# Antibody Fv variants at the interface with YbaQ

The target was the bacterial putative HTH-type transcriptional regulator YbaQ.

Target sequence: MTQRLPNIHPGDILLEDFIEPMGLTKNGLATAIGVPATRIGEIARGARSITADTDLRLSRFFGTSEGYWLRLQNAYDLEQAKRGQRYDGIRPYAA

Starting Fv, with heavy chain (HC) and light chain (LC) each numbered sequentially: VH: QVQLVQSGAEVKKPGASVKVSCKGSGYTTLAFFLHWVRQAPGQRLEWIGEILYYNGSAKYNQKFKGRVTLTVDISASTAYMELSSLRSEDTAVYYCAREEHLIGGLVLLIWGQGTLVTVSS VL: DVVMTQSPLSLPVTPGEPASISCRSSQSLLDSDGINNLNWYLQKPGQSPQLLIYGASNRFSGVPDRFSGSGSGTDFTLKISRVEAEDVGVYYCMQVKQTPYTFGQGTKVEIK

Here is the predicted structure of the unmutated complex.
């Protein structure tokens, strides 16, 4: 049986691999990086995308490389689109 | 102690395909990018592509023009690189490598032992 | 694509003497946080590459302090203050600023 991989939102990664293991709270993180607590809460539950502003704040706070969170978000968004719709009806441009 | 163990050497004819496996152990998270890199005899290392392990989203070096496919089987803890329409210039050692994020940068830290793929007529 | 150019390509050294390897990129590797997206690897004979230096100047854990990296933007240098027999192999710089990630040609260091 071929297993279809789950499409995990970057917010799940933020919560499970960063916030929880480090003993932080969502509100504590929001305060530490200077954003509204609702932003972190929405990201953590998969309701909000990680933007460049959020990526730069998270990367600074956690010491990860610039763009890490955007790469996760990009991968999520592309996979979500592909699971919801086909794009092979679009004809490639001939050079 | 993350380890990556690759499948054994392969000999192929031009026009065939090869599928190299990369079995991981010691993972504490699935939130990482796994990369594929090759090295032809006497040549520099060449990046093939990357795959986000937990959802299978892949990005490729355009040099390979759709000849490469990266996949992951999480239940088998194994990633795969398939290269099709093989040419003699595809003869190389193929590596898988796990991306890590350190303070100060992104690195390819844990490497598989390499898989020699020989393409000969 | 970002082109990475190393020099020299071959570097025979006398044991105990210094060695210096240059790496130049066709585009700046410096990002807005002041991080240079340039790593150095050593590939010993018959082995996979191993990380030495990341972010142009940070020694990876366990790498001897005789290895140092410097430079910024487009020009980078790896130095070995006193070459030892275990240091033989091919040294590569790698840019991780943008895909496709690219490597230099390699510098083969050997004892003469």
């Amino acid at each position: 049986m071929t297993q279809r991989l789950p499409n995990i939102h970057p917010g799940d990664i933020l919560l499970e691999d960063f916030i929880e293991p480090m003993g932080l709270t969502k509100n504590g993180l929001a305060t530490a990086i200077g954003v509204p607590a609702t932003r972190i809460g929405e990201i953590a539950r998969g309701a909000r995308s990680i933007t460049a502003d959020t990526d730069l704040r998270l990367s600074r706070f956690f010491g990860t490389s610039e763009g890490y969170w955007l790469r996760l978000q990009n991968a999520y968004d592309l996979e979500q689109a592909k699971r919801g719709q086909r794009y092979d009806g679009i004809r490639p441009y001939a050079a | 102690q993350v380890q990556l163990v690759q499948s054994g050497a392969e000999v192929k004819k031009p026009g065939a395909s090869v599928k190299v496996s990369c079995k991981g152990s010691g993972y504490t998270t699935l939130a990482f990018f796994l990369h594929w890199v090759r090295q032809a005899p006497g040549q520099r290392l060449e990046w093939i592509g990357e795959i986000l392990y937990y959802n299978g989203s892949a990005k490729y070096n355009q040099k390979f023009k759709g000849r490469v496919t990266l996949t992951v089987d999480i239940s088998a803890s194994t990633a795969y690189m398939e290269l099709s329409s093989l040419r003699s210039e595809d003869t190389a050692v193929y590596y898988c490598a796990r991306e890590e994020h350190l303070i100060g940068g992104l690195v390819l830290l844990i490497w598989g032992q390499g898989t020699l793929v020989t393409v000969s007529s | 694509d970002v082109v990475m150019t190393q020099s020299p390509l071959s570097l025979p050294v006398t044991p105990g003497e210094p060695a210096s390897i240059s790496c130049r990129s066709s585009q700046s590797l410096l990002d807005s946080d002041g991080i240079n997206n340039l790593n150095w690897y050593l590939q010993k004979p018959g082995q996979s590459p191993q990380l030495l230096i990341y972010g142009a100047s940070n020694r990876f854990s366990g790498v001897p302090d005789r290895f140092s990296g410097s430079g910024s933007g487009t020009d980078f240098t790896l130095k070995i203050s006193r070459v030892e027999a275990e240091d033989v192999g091919v040294y590569y710089c790698m840019q991780v600023k943008q895909t496709p990630y690219t490597f230099g040609q390699g510098t083969k260091v050997e004892i003469k």

All structures and all changes in binding described here were predicted by computation, and none was confirmed by measurement.

## The CDR-H1 and CDR-H2 contacts

The first mutant carried HC T29S, in CDR-H1, where threonine formed a hydrogen bond with D17 on a target helix. The mutation merited attention because it was predicted to improve binding. Serine kept the bond to D17, and nearby HC F33 gained packing against target Y68. Since serine retains the hydroxyl of threonine but lacks its methyl group, the loop may have settled more comfortably without giving up its polar contact. This mutant became the template, the best design so far and the one on which further mutations were made.

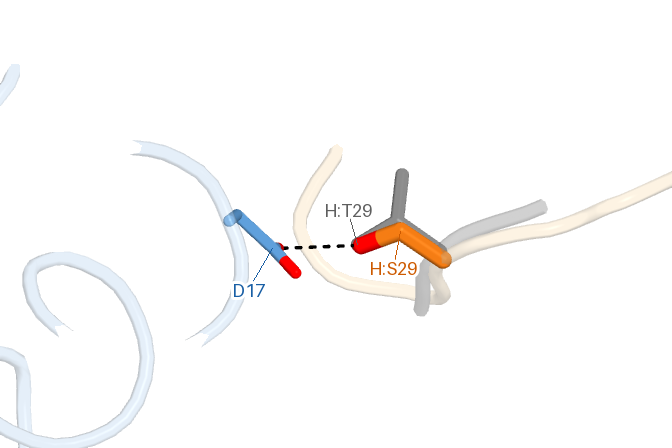
HC T29S beside target D17, with the old side chain in gray, the new one in orange and the target residue in blue. Only one of the repeated predictions is pictured each time, with dashes for its possible hydrogen bonds; some don't hold up in repeat predictions, and the text doesn't count them.

HC L52F placed an aromatic ring in CDR-H2, where leucine had rested against target L72. In the prediction, it rendered the binder neither more nor less potent at binding the target. Phenylalanine reached target I8 and A75 as well as L72, while HC Y54 gained packing with target L5 and N7 and a hydrogen bond to the P6 backbone. In CDR-H1, however, HC S29 lost its bond to target D17, and both the HC A31 backbone bond and the HC F33 packing with target Y68 disappeared. The gains in one loop apparently offset the losses in the other, and leucine was retained.

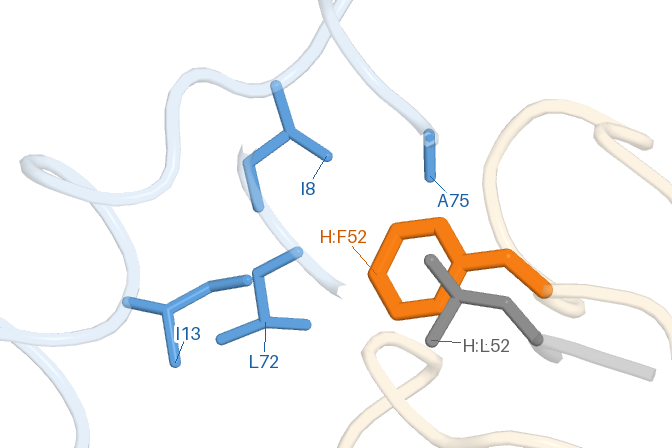
HC L52F with target I8, I13, L72 and A75.

HC F33E substituted glutamate for the CDR-H1 phenylalanine that lay against target Y68, R71 and L72. It appeared to impair predicted binding severely. The mutant could not be placed reliably on the target, so its contacts were unknown. A plausible explanation was that glutamate could not cover the largely nonpolar surface that the ring had covered. Its charge may also have offered little, because target R71 already had acidic partners in HC E50 and E99. The template was unchanged.

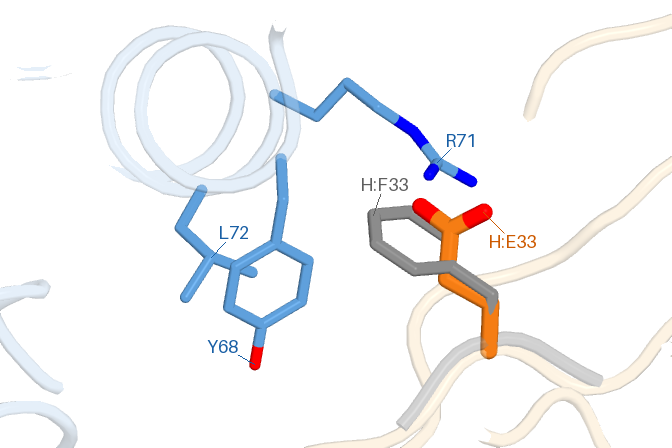
HC F33E, laid onto the pose of the template, with target Y68, R71 and L72.

HC Y54N shortened the CDR-H2 side chain that packed against target I8 and I13. The change was of interest because it was predicted to impair binding. Asparagine still touched I8 but no longer reached I13, and HC A31 and F33 lost their contacts with target Y68. HC L52 gained packing with target A75, and HC N55 gained hydrogen bonds to target N7 and the A75 backbone. These additions seemed insufficient to replace a broad ring spanning the isoleucines, and tyrosine was kept.

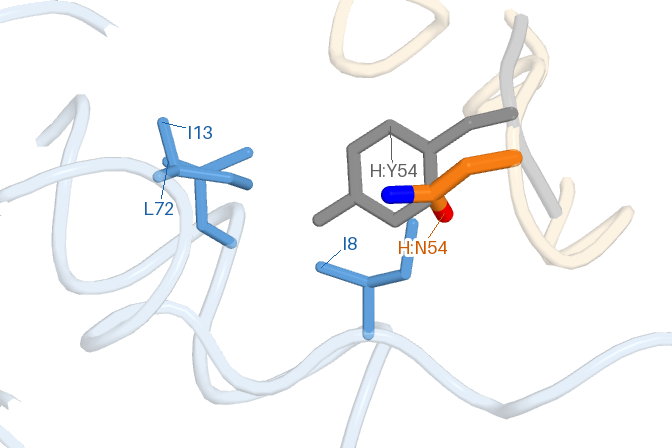
HC Y54N with target I8, I13 and L72.

At the adjacent position, HC N55Y replaced an asparagine that only grazed target N7, A75 and Y76. It rendered the modelled binder far less potent at binding the target. No dependable bound arrangement emerged, which left the cause uncertain. The rigid ring may have been too bulky for the site, since light contact by a small residue does not guarantee room for a large one. The mutation was discarded.

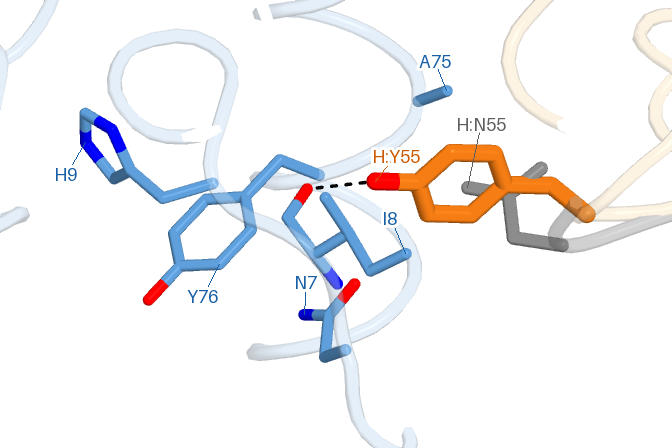
HC N55Y with target N7, I8, H9, A75 and Y76.

## Heavy-chain contacts around target S65, A75 and D17

HC L106F altered CDR-H3, where leucine packed against S65 in a target loop and also formed a backbone hydrogen bond with it. The mutation appeared, by computation, to impair binding. Phenylalanine preserved the packing with S65, but the backbone bond was lost, as was the contact between HC F33 and target Y68. Accommodating the larger ring probably shifted the loop without providing any new partner. Leucine remained in the template.

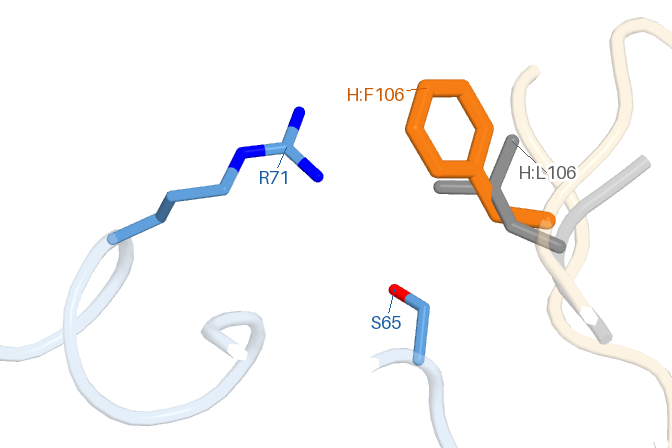
HC L106F with target S65 and R71.

HC N55R introduced a long, positively charged side chain in place of the asparagine lying loosely beside target N7, A75 and Y76. This mutant was instructive because its predicted binding was weaker. Arginine formed a hydrogen bond to the target P6 backbone, packed against target E79 and made a salt bridge with it, but it also approached target R83. Repulsion from that like charge, together with the cost of ordering and desolvating arginine, may have outweighed the new interactions. The mutation was not carried forward.

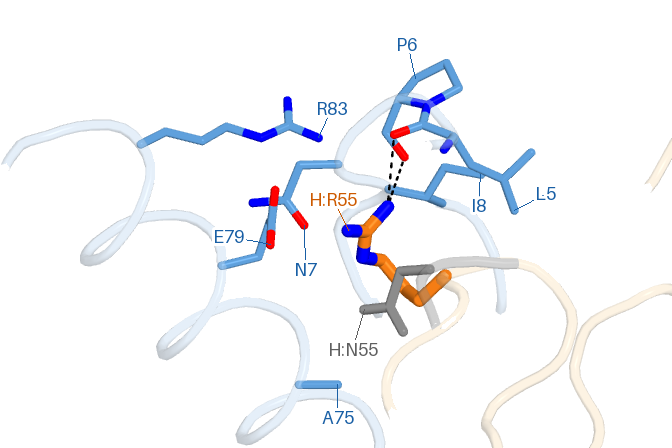
HC N55R with target L5, P6, N7, I8, A75, E79 and R83.

HC S29G removed the CDR-H1 side chain that hydrogen-bonded to target D17. The substitution was predicted to render the binder less potent at binding the target. Glycine made no persistent contact, and HC F33 no longer packed against target Y68. Read alongside the serine mutant, this suggested that small size alone was insufficient and that the hydroxyl mattered, although the greater flexibility of glycine could also have contributed. Serine was retained.

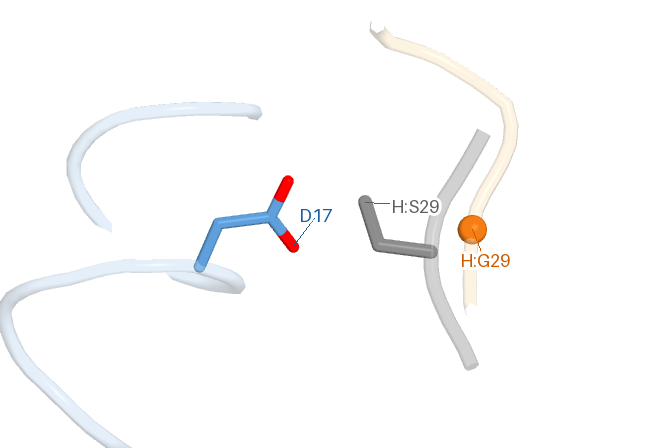
HC S29G with target D17.

HC N55Q lengthened by one methylene group the amide side chain that had just brushed target N7, A75 and Y76. In the model, it appeared to improve binding. Glutamine packed against A75 and formed a hydrogen bond with its backbone, while the framework residue HC I74 lost contact with target L5. The added reach probably let the amide engage the helix without the bulk of tyrosine or the charge of arginine. HC T29S/N55Q became the template.

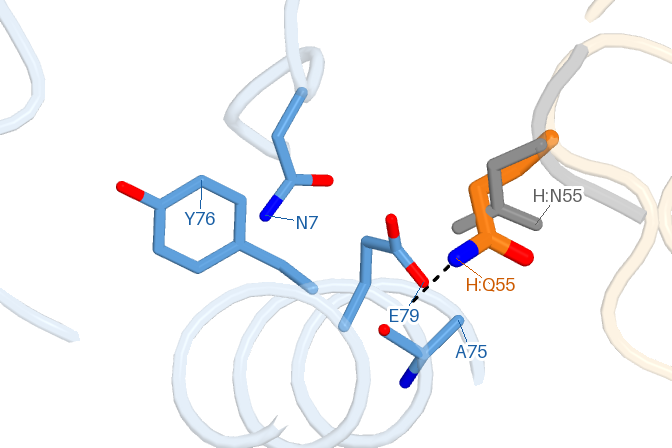
HC N55Q with target N7, A75, Y76 and E79.

## The hydrophobic patch and the light-chain edge

HC Y54L exchanged the tyrosine lying across target I8 and I13 for an aliphatic residue. The result was notable because predicted binding was greatly impaired. Like asparagine, leucine kept I8 and lost I13. HC I74 regained contact with target L5 and LC D31 packed against target E66, but the backbone bond from HC L106 to target S65 was lost. As both a polar and a nonpolar replacement had fallen short, the reach and flat shape of tyrosine seemed more important than hydrophobicity alone. The template kept its tyrosine.

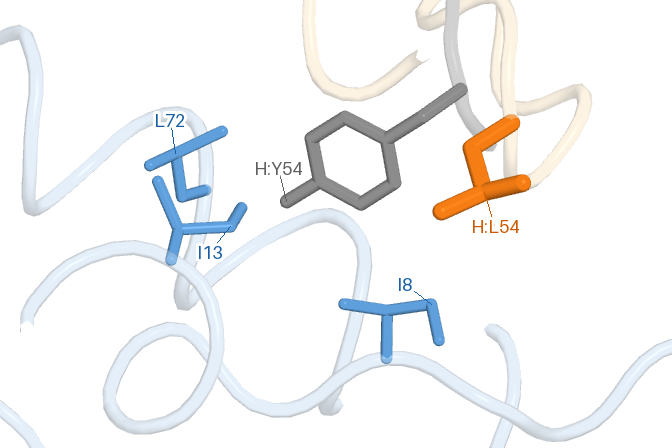
HC Y54L with target I8, I13 and L72.

LC S32H changed CDR-L1, where serine bonded to target E66 through both its backbone and its side chain. It left the binder about as potent as the template in predicted binding. Histidine maintained a hydrogen bond to E66 and added packing against target L56, but the backbone bond was absent. The exchange was presumably an even one, and serine stayed in place.

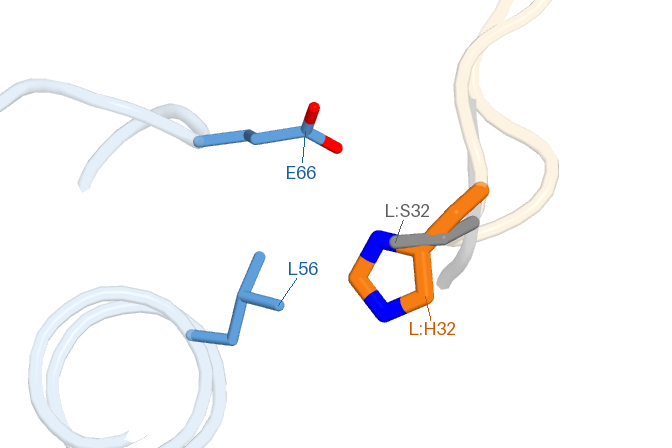
LC S32H with target L56 and E66.

HC L52Y put tyrosine in place of the CDR-H2 leucine that contacted target L72. It appeared to cause a large loss of computed binding. Tyrosine packed against target L72 and A75, and HC Y54 and I74 both gained contact with target L5. However, packing was lost between HC Y54 and target I13, HC F33 and target Y68, and HC H101 and target S65. Phenylalanine had been tolerated here, albeit on an earlier template, so the added hydroxyl was a likelier cause than the ring. It may have fitted poorly on this nonpolar surface and disturbed the surrounding loops. Leucine was again retained.

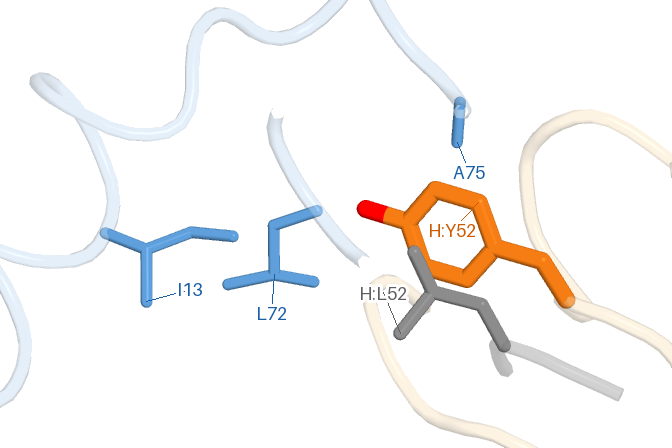
HC L52Y with target I13, L72 and A75.

## CDR-H3 and the contacts with the target's N-terminal region

HC G105S added a small polar side chain to a CDR-H3 glycine that made only marginal contact with target S65. It deserved a closer look because it was predicted to improve binding. Serine itself scarcely touched S65, but the neighbouring HC G104 formed a backbone-to-backbone hydrogen bond with target G63, while HC L106 lost its bond and packing with target S65. The contacts alone did not clearly explain the gain. Serine restricts the backbone more than glycine does and may have favored a loop shape better matched to the target. HC T29S/N55Q/G105S became the template.

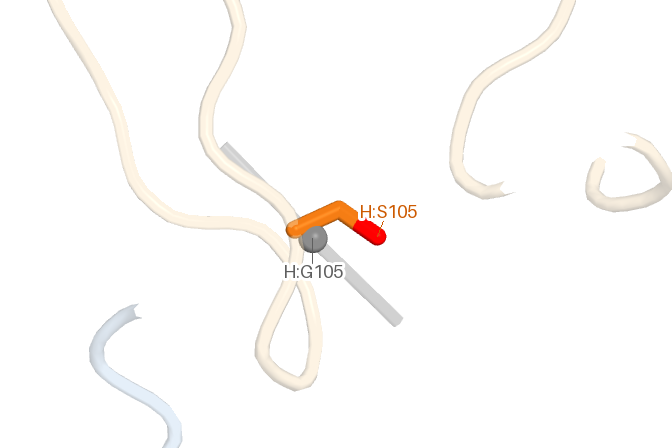
HC G105S, with no target residue close enough to be drawn.

HC S29F replaced the serine that hydrogen-bonded to target D17 with a large nonpolar residue. According to the prediction, it rendered the binder less potent at binding the target. Phenylalanine lay against D17 but could not donate a hydrogen bond to its carboxylate. As with glycine, the loss of the hydroxyl was a likely cause, and the ring may also have shielded the charge from water. The mutation was not kept.

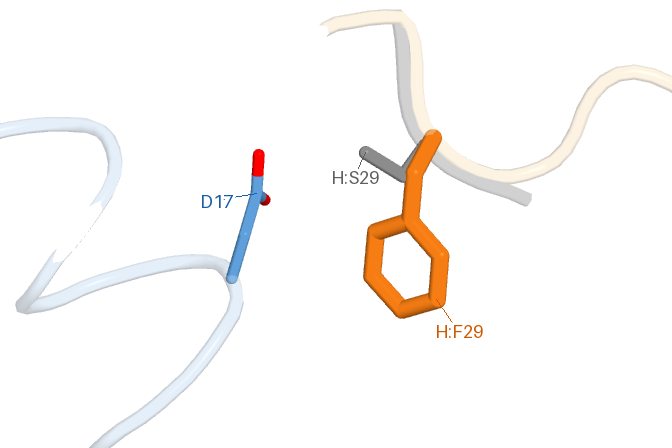
HC S29F with target D17.

HC Y54L was then made on the updated template, in which tyrosine contacted target L72 as well as I8 and I13. It again appeared to impair predicted binding, though less severely than before. Leucine packed only against I8. HC Q55 gained a hydrogen bond to target N7, but the HC A31 backbone lost its bond to target Y68. The repeated loss supported the inference that a shorter side chain could not span this patch, and the template was left unchanged.

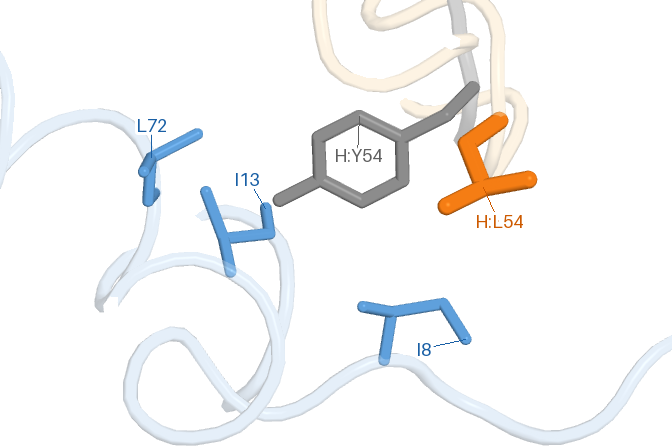
HC Y54L on the updated template, with target I8, I13 and L72.

## The interface as a whole

The best design overall was HC T29S/N55Q/G105S. It was predicted to bind far better than the starting Fv, and its interface was modelled with confidence.

Final sequence: VH: QVQLVQSGAEVKKPGASVKVSCKGSGYTSLAFFLHWVRQAPGQRLEWIGEILYYQGSAKYNQKFKGRVTLTVDISASTAYMELSSLRSEDTAVYYCAREEHLIGSLVLLIWGQGTLVTVSS VL: DVVMTQSPLSLPVTPGEPASISCRSSQSLLDSDGINNLNWYLQKPGQSPQLLIYGASNRFSGVPDRFSGSGSGTDFTLKISRVEAEDVGVYYCMQVKQTPYTFGQGTKVEIK

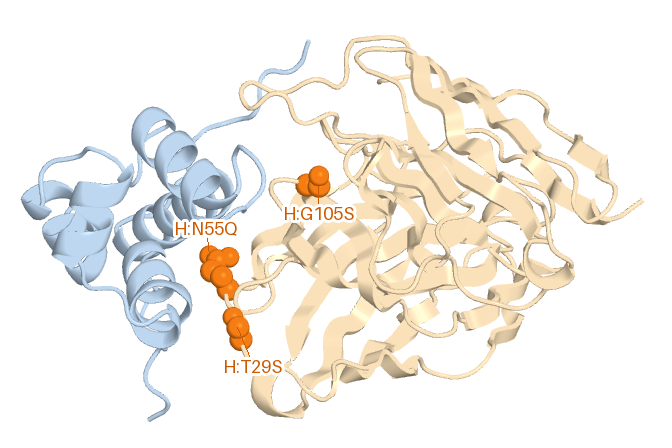
The whole final complex, with the target in pale blue, the binder in pale orange and the side chains that differ from the start as orange spheres.

The predictions favored a binder that covered the nonpolar surface of YbaQ with aromatic rings: phenylalanine at HC 33 against target Y68, R71 and L72, and tyrosine at HC 54 across target I8, I13 and L72. HC 52 was best kept nonpolar, as leucine or phenylalanine. Around this core, the preferred residues were neutral and polar, with serine at HC 29 for target D17, glutamine at HC 55 for the target A75 backbone, and serine at HC 105, probably for its influence on loop shape.

The final model also contained salt bridges from HC E50 and E99 to target R71 and from LC D33 to target R60. HC A31 contacted target I13 and Y68, and HC H101 contacted target T64, S65 and Y68. These binder positions were not varied, so their preferences remained untested, as did that of LC D31 beside the like charge of target E66. LC 32 accepted either serine or histidine as a hydrogen-bonding partner for E66.

The predictions disfavored glutamate at HC 33, shorter side chains at HC 54, tyrosine at HC 52, tyrosine or arginine at HC 55, phenylalanine at HC 106 and loss of the hydroxyl at HC 29. On the whole, they favored preserving the aromatic core and making small adjustments around it over adding bulk or charge to reach new contacts.